Minibinder design against a DUF4333 domain-containing protein

The binder covered a helix of the target, a DUF4333 domain-containing protein from Micrococcaceae, along with nearby loops. The helix mixed acidic and nonpolar side chains, and the loop after it was rich in phenylalanine and glycine. All structures and binding effects described here were predicted by computer, and none was measured.

Target sequence: MQAPITSTILAVAIAAAGGSYVLEDGINKAHLHNLTADVENCRLELTADFGFTGGHRTQAQASAEVAACKVSSGTLLTVRVAPGGYDYSITGTSVDLPGYTATMDTAAGGGIVIAPPAA

Starting binder sequence: NSAKENAKMLKELRKVAKKTIANIDDIIEYMKSVDLPENPKKIRGLLAAIDVLEHLIRKATDAKEMKRLIEKIKKNSQKALEDVKAAQ

Predicted starting complex, target first:
Amino acid sequence: MQAPITSTILAVAIAAAGGSYVLEDGINKAHLHNLTADVENCRLELTADFGFTGGHRTQAQASAEVAACKVSSGTLLTVRVAPGGYDYSITGTSVDLPGYTATMDTAAGGGIVIAPPAA
Amino acid sequence: NSAKENAKMLKELRKVAKKTIANIDDIIEYMKSVDLPENPKKIRGLLAAIDVLEHLIRKATDAKEMKRLIEKIKKNSQKALEDVKAAQ
């Protein structure tokens, strides 16, 4: 961070050292919040879209629906349809959170489970 | 302005969501009266749709998106009812 400039105004640069540590932790929490929200929003979309299938989906239909979900930059969502076609799970990953996954599974009640990276 | 219009529409959409929940409850009761093998799983899907509508009533902040989701649920719940009637 070059404090080349400026200015008067620049008393500004000073808070950076302590703020940098807190900001990194806050950035990871923000990324995790976004990943969780991306999975949840896609679940809402699939739930709302159930009527064309009567709640039943093929793997191809579910994959197409999940691919159309609007997500944060760097998020990838995948879906696996359970046997019978009515239950499914959505797993999300993010380039900003290497090794993390966020998974919801309708057969398990639909809550989002976060898995951190392996040691 | 836009924020004021969004808030007015959210208030109206909450009323629509409550009416939609009531309609879905009626559809569920009809499906329980008809003995088709896929009805229990379709009923679970309709119950999940009610949970979405309740979530929207409590937490939605974007009226355009709330309206879109409510309209999708209304259309799809009606289609589910028509499919059961056709199969009977």

The starting binder met the target with its second and third helices. Each design was made from the parent sequence, meaning the best one so far, and compared with it.

Lys41→Ala + Lys72→Arg + Ile73→Pro had a strongly unfavorable predicted effect on binding. In the parent, Lys41 lay against target Tyr86, Lys72 formed a salt bridge with target Glu45, and Ile73 rested on target Ala48. The design could not be placed reliably on the target. Proline may have disrupted the third helix, but its effect was not isolated.

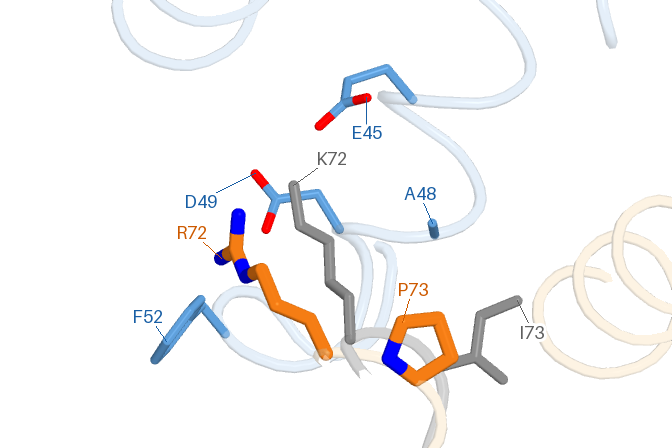
Lys72→Arg + Ile73→Pro overlaid on the parent's pose, with old side chains gray, new ones orange, and target Glu45, Ala48 and Asp49 blue. Here and below, any dashes link polar atoms that lie close in one sampled model; the text goes by what most predictions agree on, which may be fewer bonds.

With Val52→Ser + Leu69→Trp + Lys72→Met, predicted binding deteriorated sharply, and no dependable arrangement emerged. Val52 had made nonpolar contact with target Leu44 and Thr47, while Leu69 only grazed target Glu45 and Ala48. A polar serine, a bulky tryptophan or the loss of Lys72's charge could each have hurt.

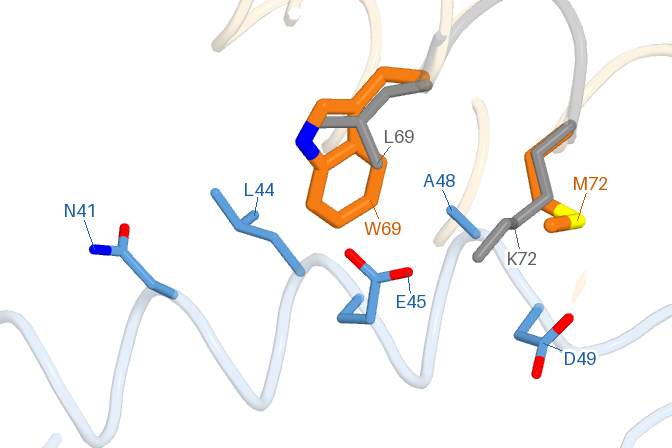
Leu69→Trp + Lys72→Met overlaid on the parent's pose, near target Leu44, Glu45, Ala48 and Asp49.

Arg44→Glu + Asn76→Arg left the parent sequence as the far better predicted binder. Arg44 had paired with target Asp87, and Asn76 had hydrogen-bonded to the backbone of target Ala48. The new contacts were uncertain, but glutamate could repel the aspartate, and arginine may have been too long to replace the asparagine.

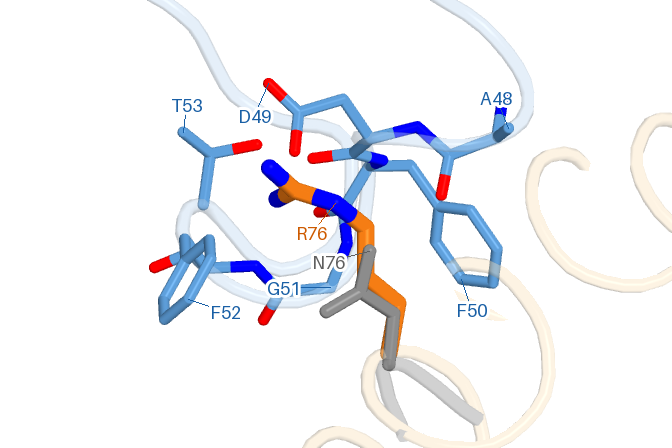
Asn76→Arg overlaid on the parent's pose, near target Ala48, Phe50 and Gly51.

The Val52→Ile design was set against the parent sequence, and its predicted binding was inferior. Although the change added only a methylene group beside target Leu44 and Thr47, the binder's placement became doubtful. The site may have had little spare room.

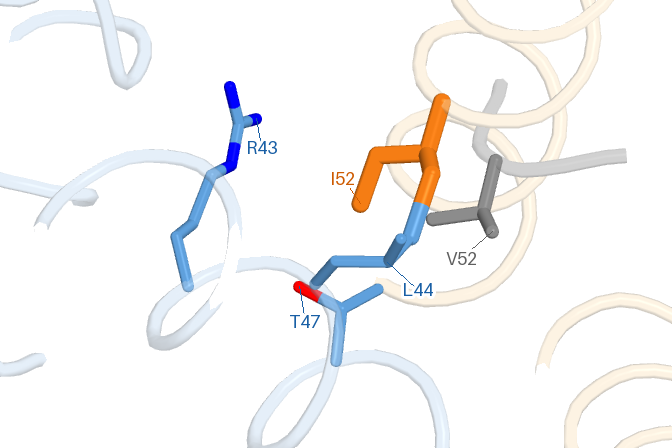
Val52→Ile with target Arg43, Leu44 and Thr47.

The computed effect of Arg44→Asn + Ile73→Met + Asn76→His was very unfavorable, with no trustworthy placement. The design removed the charge facing target Asp87 and reshaped the side chains that had met target Ala48, Phe50 and Gly51. The loss could not be assigned to a single change.

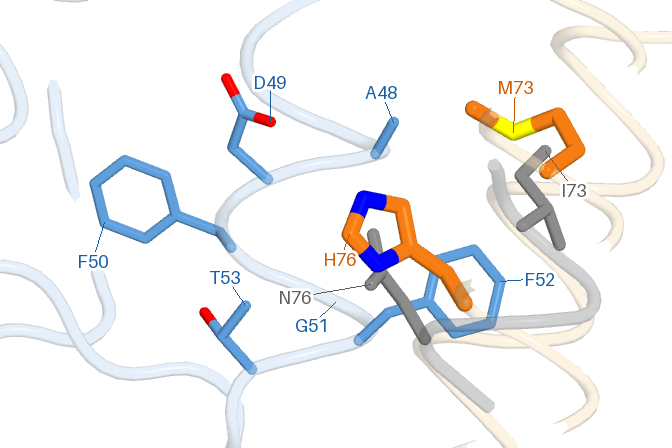
Ile73→Met + Asn76→His with target Ala48, Phe50 and Gly51.

After Glu65→Asp + Lys72→Val + Ile73→Val, modelled binding fell steeply and the geometry was unresolved. Glu65 had sat near the like charge of target Glu45, and aspartate kept that charge. Valine could not replace Lys72's salt bridge, and adjacent valines may also have weakened the helix.

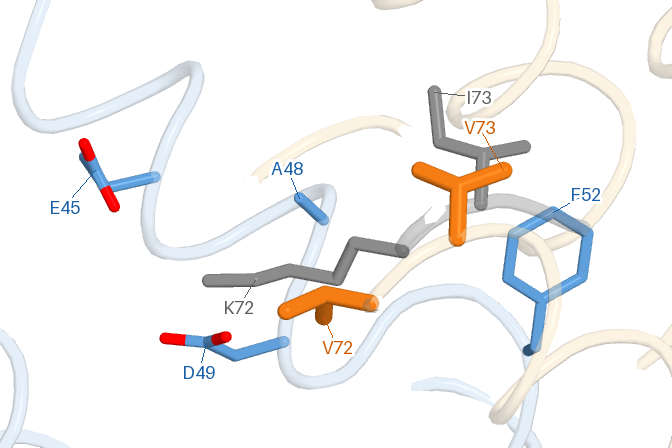
Lys72→Val + Ile73→Val with target Glu45, Ala48 and Asp49.

With Glu38→Lys, the parent sequence was expected to remain the better binder. Glu38 had only brushed target Tyr86, and the lysine's position was uncertain, so the contacts did not explain the result.

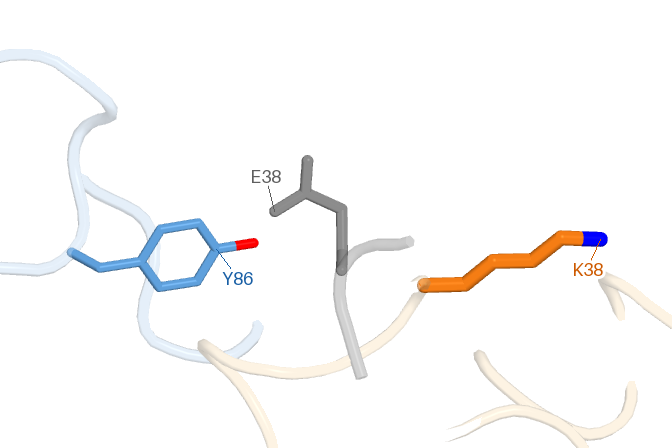
Glu38→Lys overlaid on the parent's pose, near target Tyr86.

The Lys42→Leu design was inferior to the parent in predicted binding and lacked a clear placement. Lys42 had rested on target Gly54. A branched, nonpolar side chain may have suited this loop less well than a flexible, charged one.

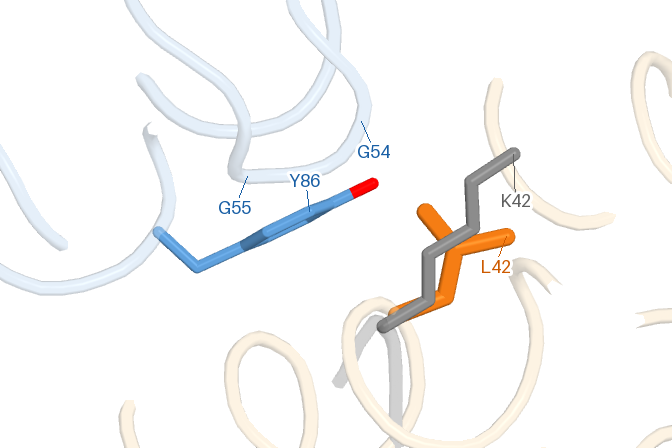
Lys42→Leu overlaid on the parent's pose, near target Gly54, Gly55 and Tyr86.

Arg44→Val + Lys79→Pro was predicted to be unfavorable for binding, and its modelled complex was unreliable. Valine could not form a salt bridge with target Asp87. Lys79 had made only marginal contact with target Gly51, but proline there could have distorted the third helix.

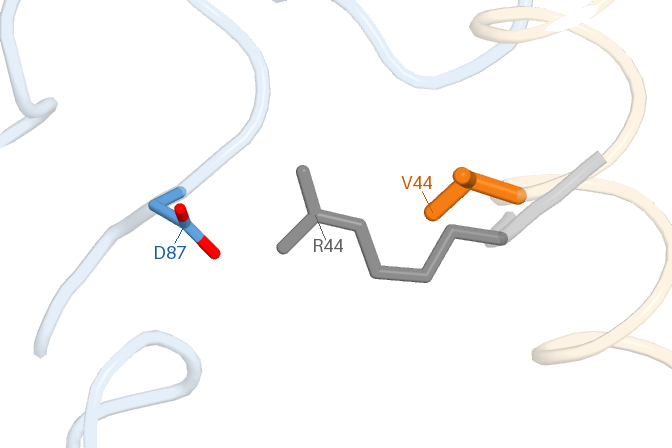
Arg44→Val with target Asp87.

For Ala48→Asn + Val52→Gln + Arg68→Glu, predicted binding deteriorated greatly, leaving the new contacts unknown. Binder Ala48 had skimmed target Thr47, and Arg68 had formed a salt bridge with target Glu45. Reversing that charge probably introduced repulsion, while glutamine may have been too large or polar beside target Leu44.

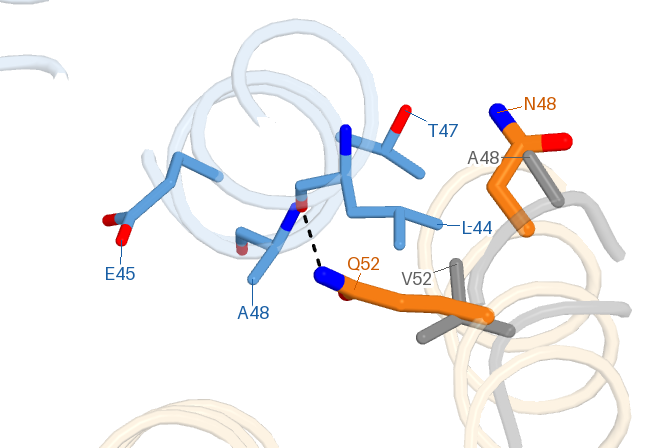
Ala48→Asn + Val52→Gln with target Leu44, Glu45 and Thr47.

Lys32→Glu + Ala48→Gln + Ser77→Ala left the parent ahead in predicted binding and gave no convincing placement. Lys32, in the first helix, had no consistent target contact, and binder Ala48 and Ser77 only grazed target Thr47 and Phe50, respectively. These contacts offered no clear explanation.

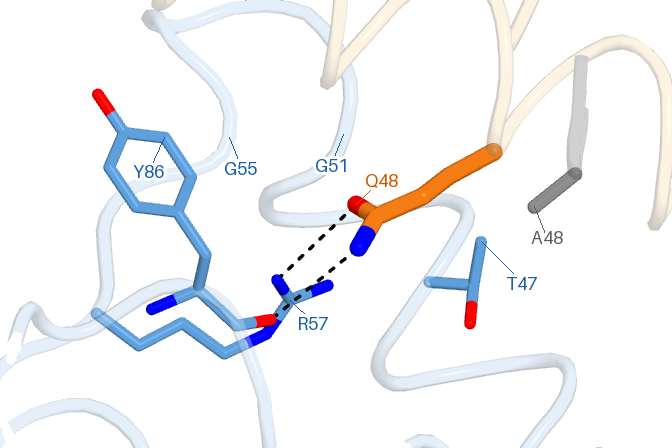
Ala48→Gln with target Thr47, Gly51, Arg57 and Tyr86.

When Arg68→Leu was compared with the parent, its computed binding was inferior and its placement uncertain. This lone change removed the arginine's pairing with target Glu45, suggesting that positive charge there was useful. The starting sequence was still the parent.

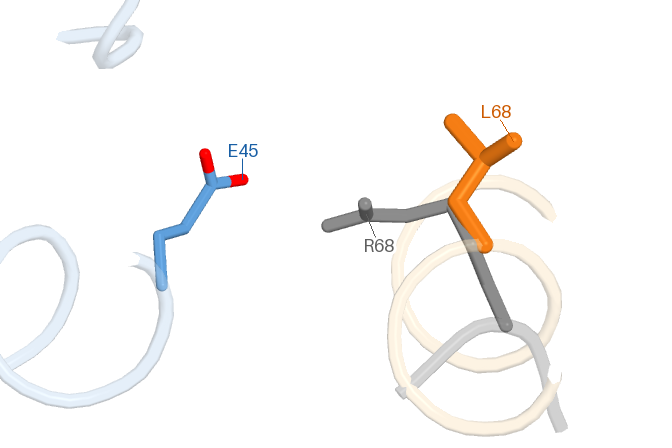
Arg68→Leu with target Glu45.

Gly45→Leu + Lys75→Tyr had a favorable predicted effect on binding, and both changes were carried forward. Gly45, in the second helix, had made no lasting contact, whereas leucine reached target Phe50, Phe52, Gly55 and Tyr86. The binder shifted, and its Leu46 gained contact with target Phe52. Neither side chain at position 75 consistently met the target. Leucine filling space among aromatic rings was thus the likelier cause, although it was not tested alone.

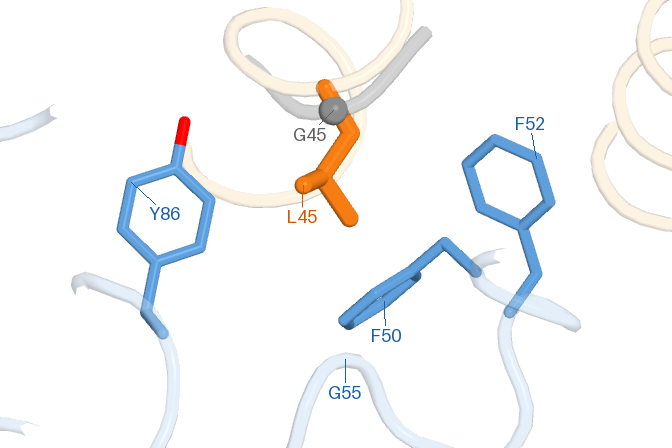
Gly45→Leu with target Phe50, Phe52, Gly55 and Tyr86.

With Leu45→Met + Lys72→Ile + Ile73→Leu, predicted binding dropped far below the new parent's, and no reliable complex emerged. Lys72 had bridged to target Glu45 and Asp49, which isoleucine could not do. The other changes stayed nonpolar but may have fitted the target's aromatic patch and Ala48 less well.

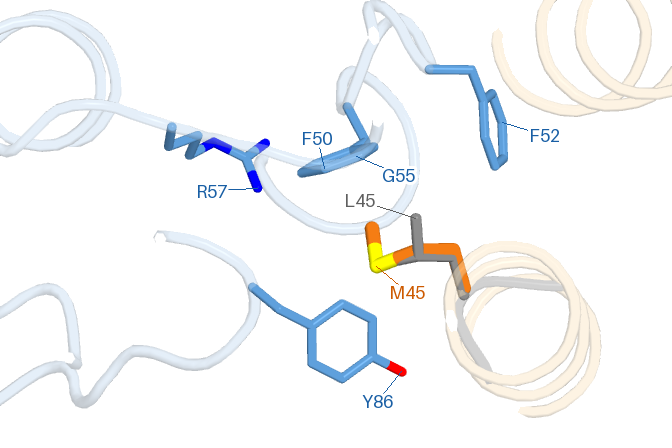
Leu45→Met overlaid on the parent's pose, near target Phe50, Phe52 and Tyr86.

Lys41→Ala + Ala48→Gln + His55→Tyr was predicted to outperform the parent and became the new parent sequence. Gln48 hydrogen-bonded to target Arg43 and the backbone of target Gly109, and lay against target Thr106. Ala41 and Tyr55 kept their predecessors' contacts with target Tyr86 and Leu44, respectively. Binder Lys42, Arg44 and Leu45 gained contacts with target Tyr86, Ala107 and Thr106, in that order, while Lys72 lost its salt bridge to target Glu45.

Glutamine's long reach and amide group offered a plausible explanation. However, Ala48→Gln and Lys41→Ala had each appeared in a losing design, so their value may have depended on the accompanying changes or the shifted pose.

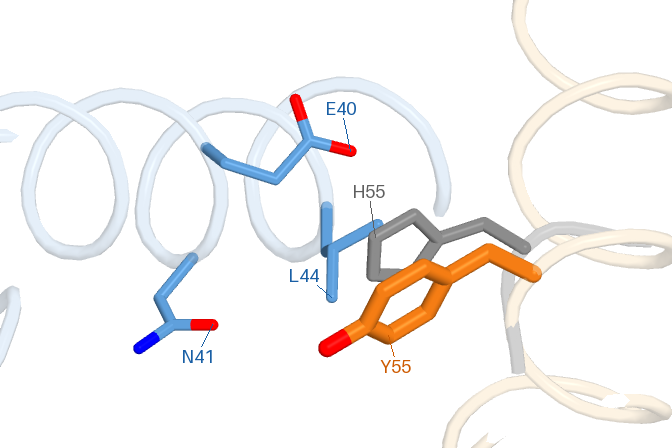
His55→Tyr with target Glu40, Asn41 and Leu44.

The Ala49→Tyr design, set against that parent, was far superior in predicted binding and was kept. Ala49, in the second helix, had by then only brushed target Thr47. Tyrosine lay against target Thr47 and Phe52 and hydrogen-bonded to the backbone of target Phe50, suggesting that it both filled a gap and anchored the loop. Binder Tyr55 gained contact with target Glu40, and Asn76 gained a hydrogen bond to the target Phe50 backbone and contact with target Gly51. The gain came despite Glu38 and Leu45 leaving target Tyr86, and Leu45 also leaving target Thr106.

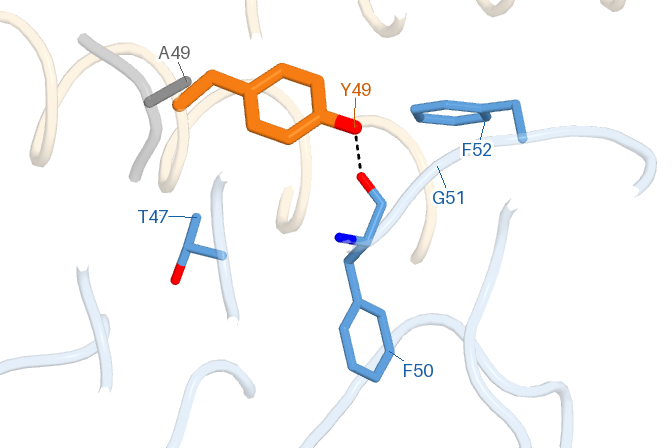
Ala49→Tyr with target Thr47, Phe50, Gly51 and Phe52.

This design was the best overall, with a confidently modelled interface and far better predicted binding than the start. It carried Lys41→Ala + Gly45→Leu + Ala48→Gln + Ala49→Tyr + His55→Tyr + Lys75→Tyr.

Final binder sequence: NSAKENAKMLKELRKVAKKTIANIDDIIEYMKSVDLPENPAKIRLLLQYIDVLEYLIRKATDAKEMKRLIEKIKYNSQKALEDVKAAQ

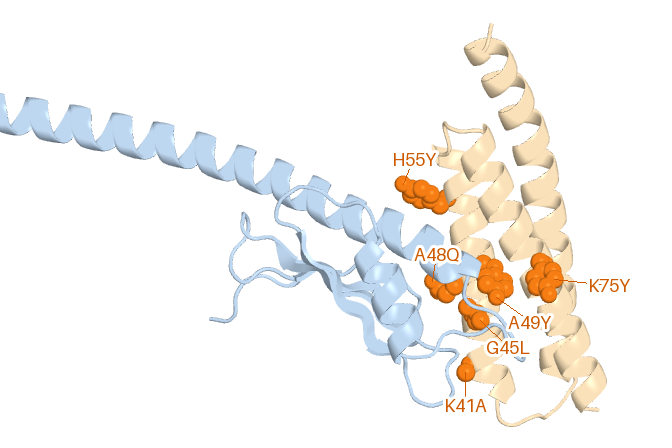
The final complex, with the target pale blue, the binder pale orange, and side chains that differ from the start as orange spheres.

The predictions favored a second helix that filled the space beside target Phe50 and Phe52, with leucine at binder position 45 and, most clearly, tyrosine at 49. They also favored compact valine at 52 against target Leu44 and Thr47. Hydrogen-bonding glutamine at 48, facing target Arg43, and tyrosine at 55, over target Leu44, were supported only in combination.

Around that center, the favored designs kept binder Arg44, Arg68 and Lys72 opposite target Asp87, Glu45 and Asp49, with nonpolar Ile73 on target Ala48 and Asn76 bonded to the target backbone. The predictions argued against enlarging binder Val52, replacing Lys42 or Arg68 with leucine, or reversing the charge of Glu38. Less directly, from combined changes, they disfavored prolines in the third helix and new acidic side chains facing the target's own acids.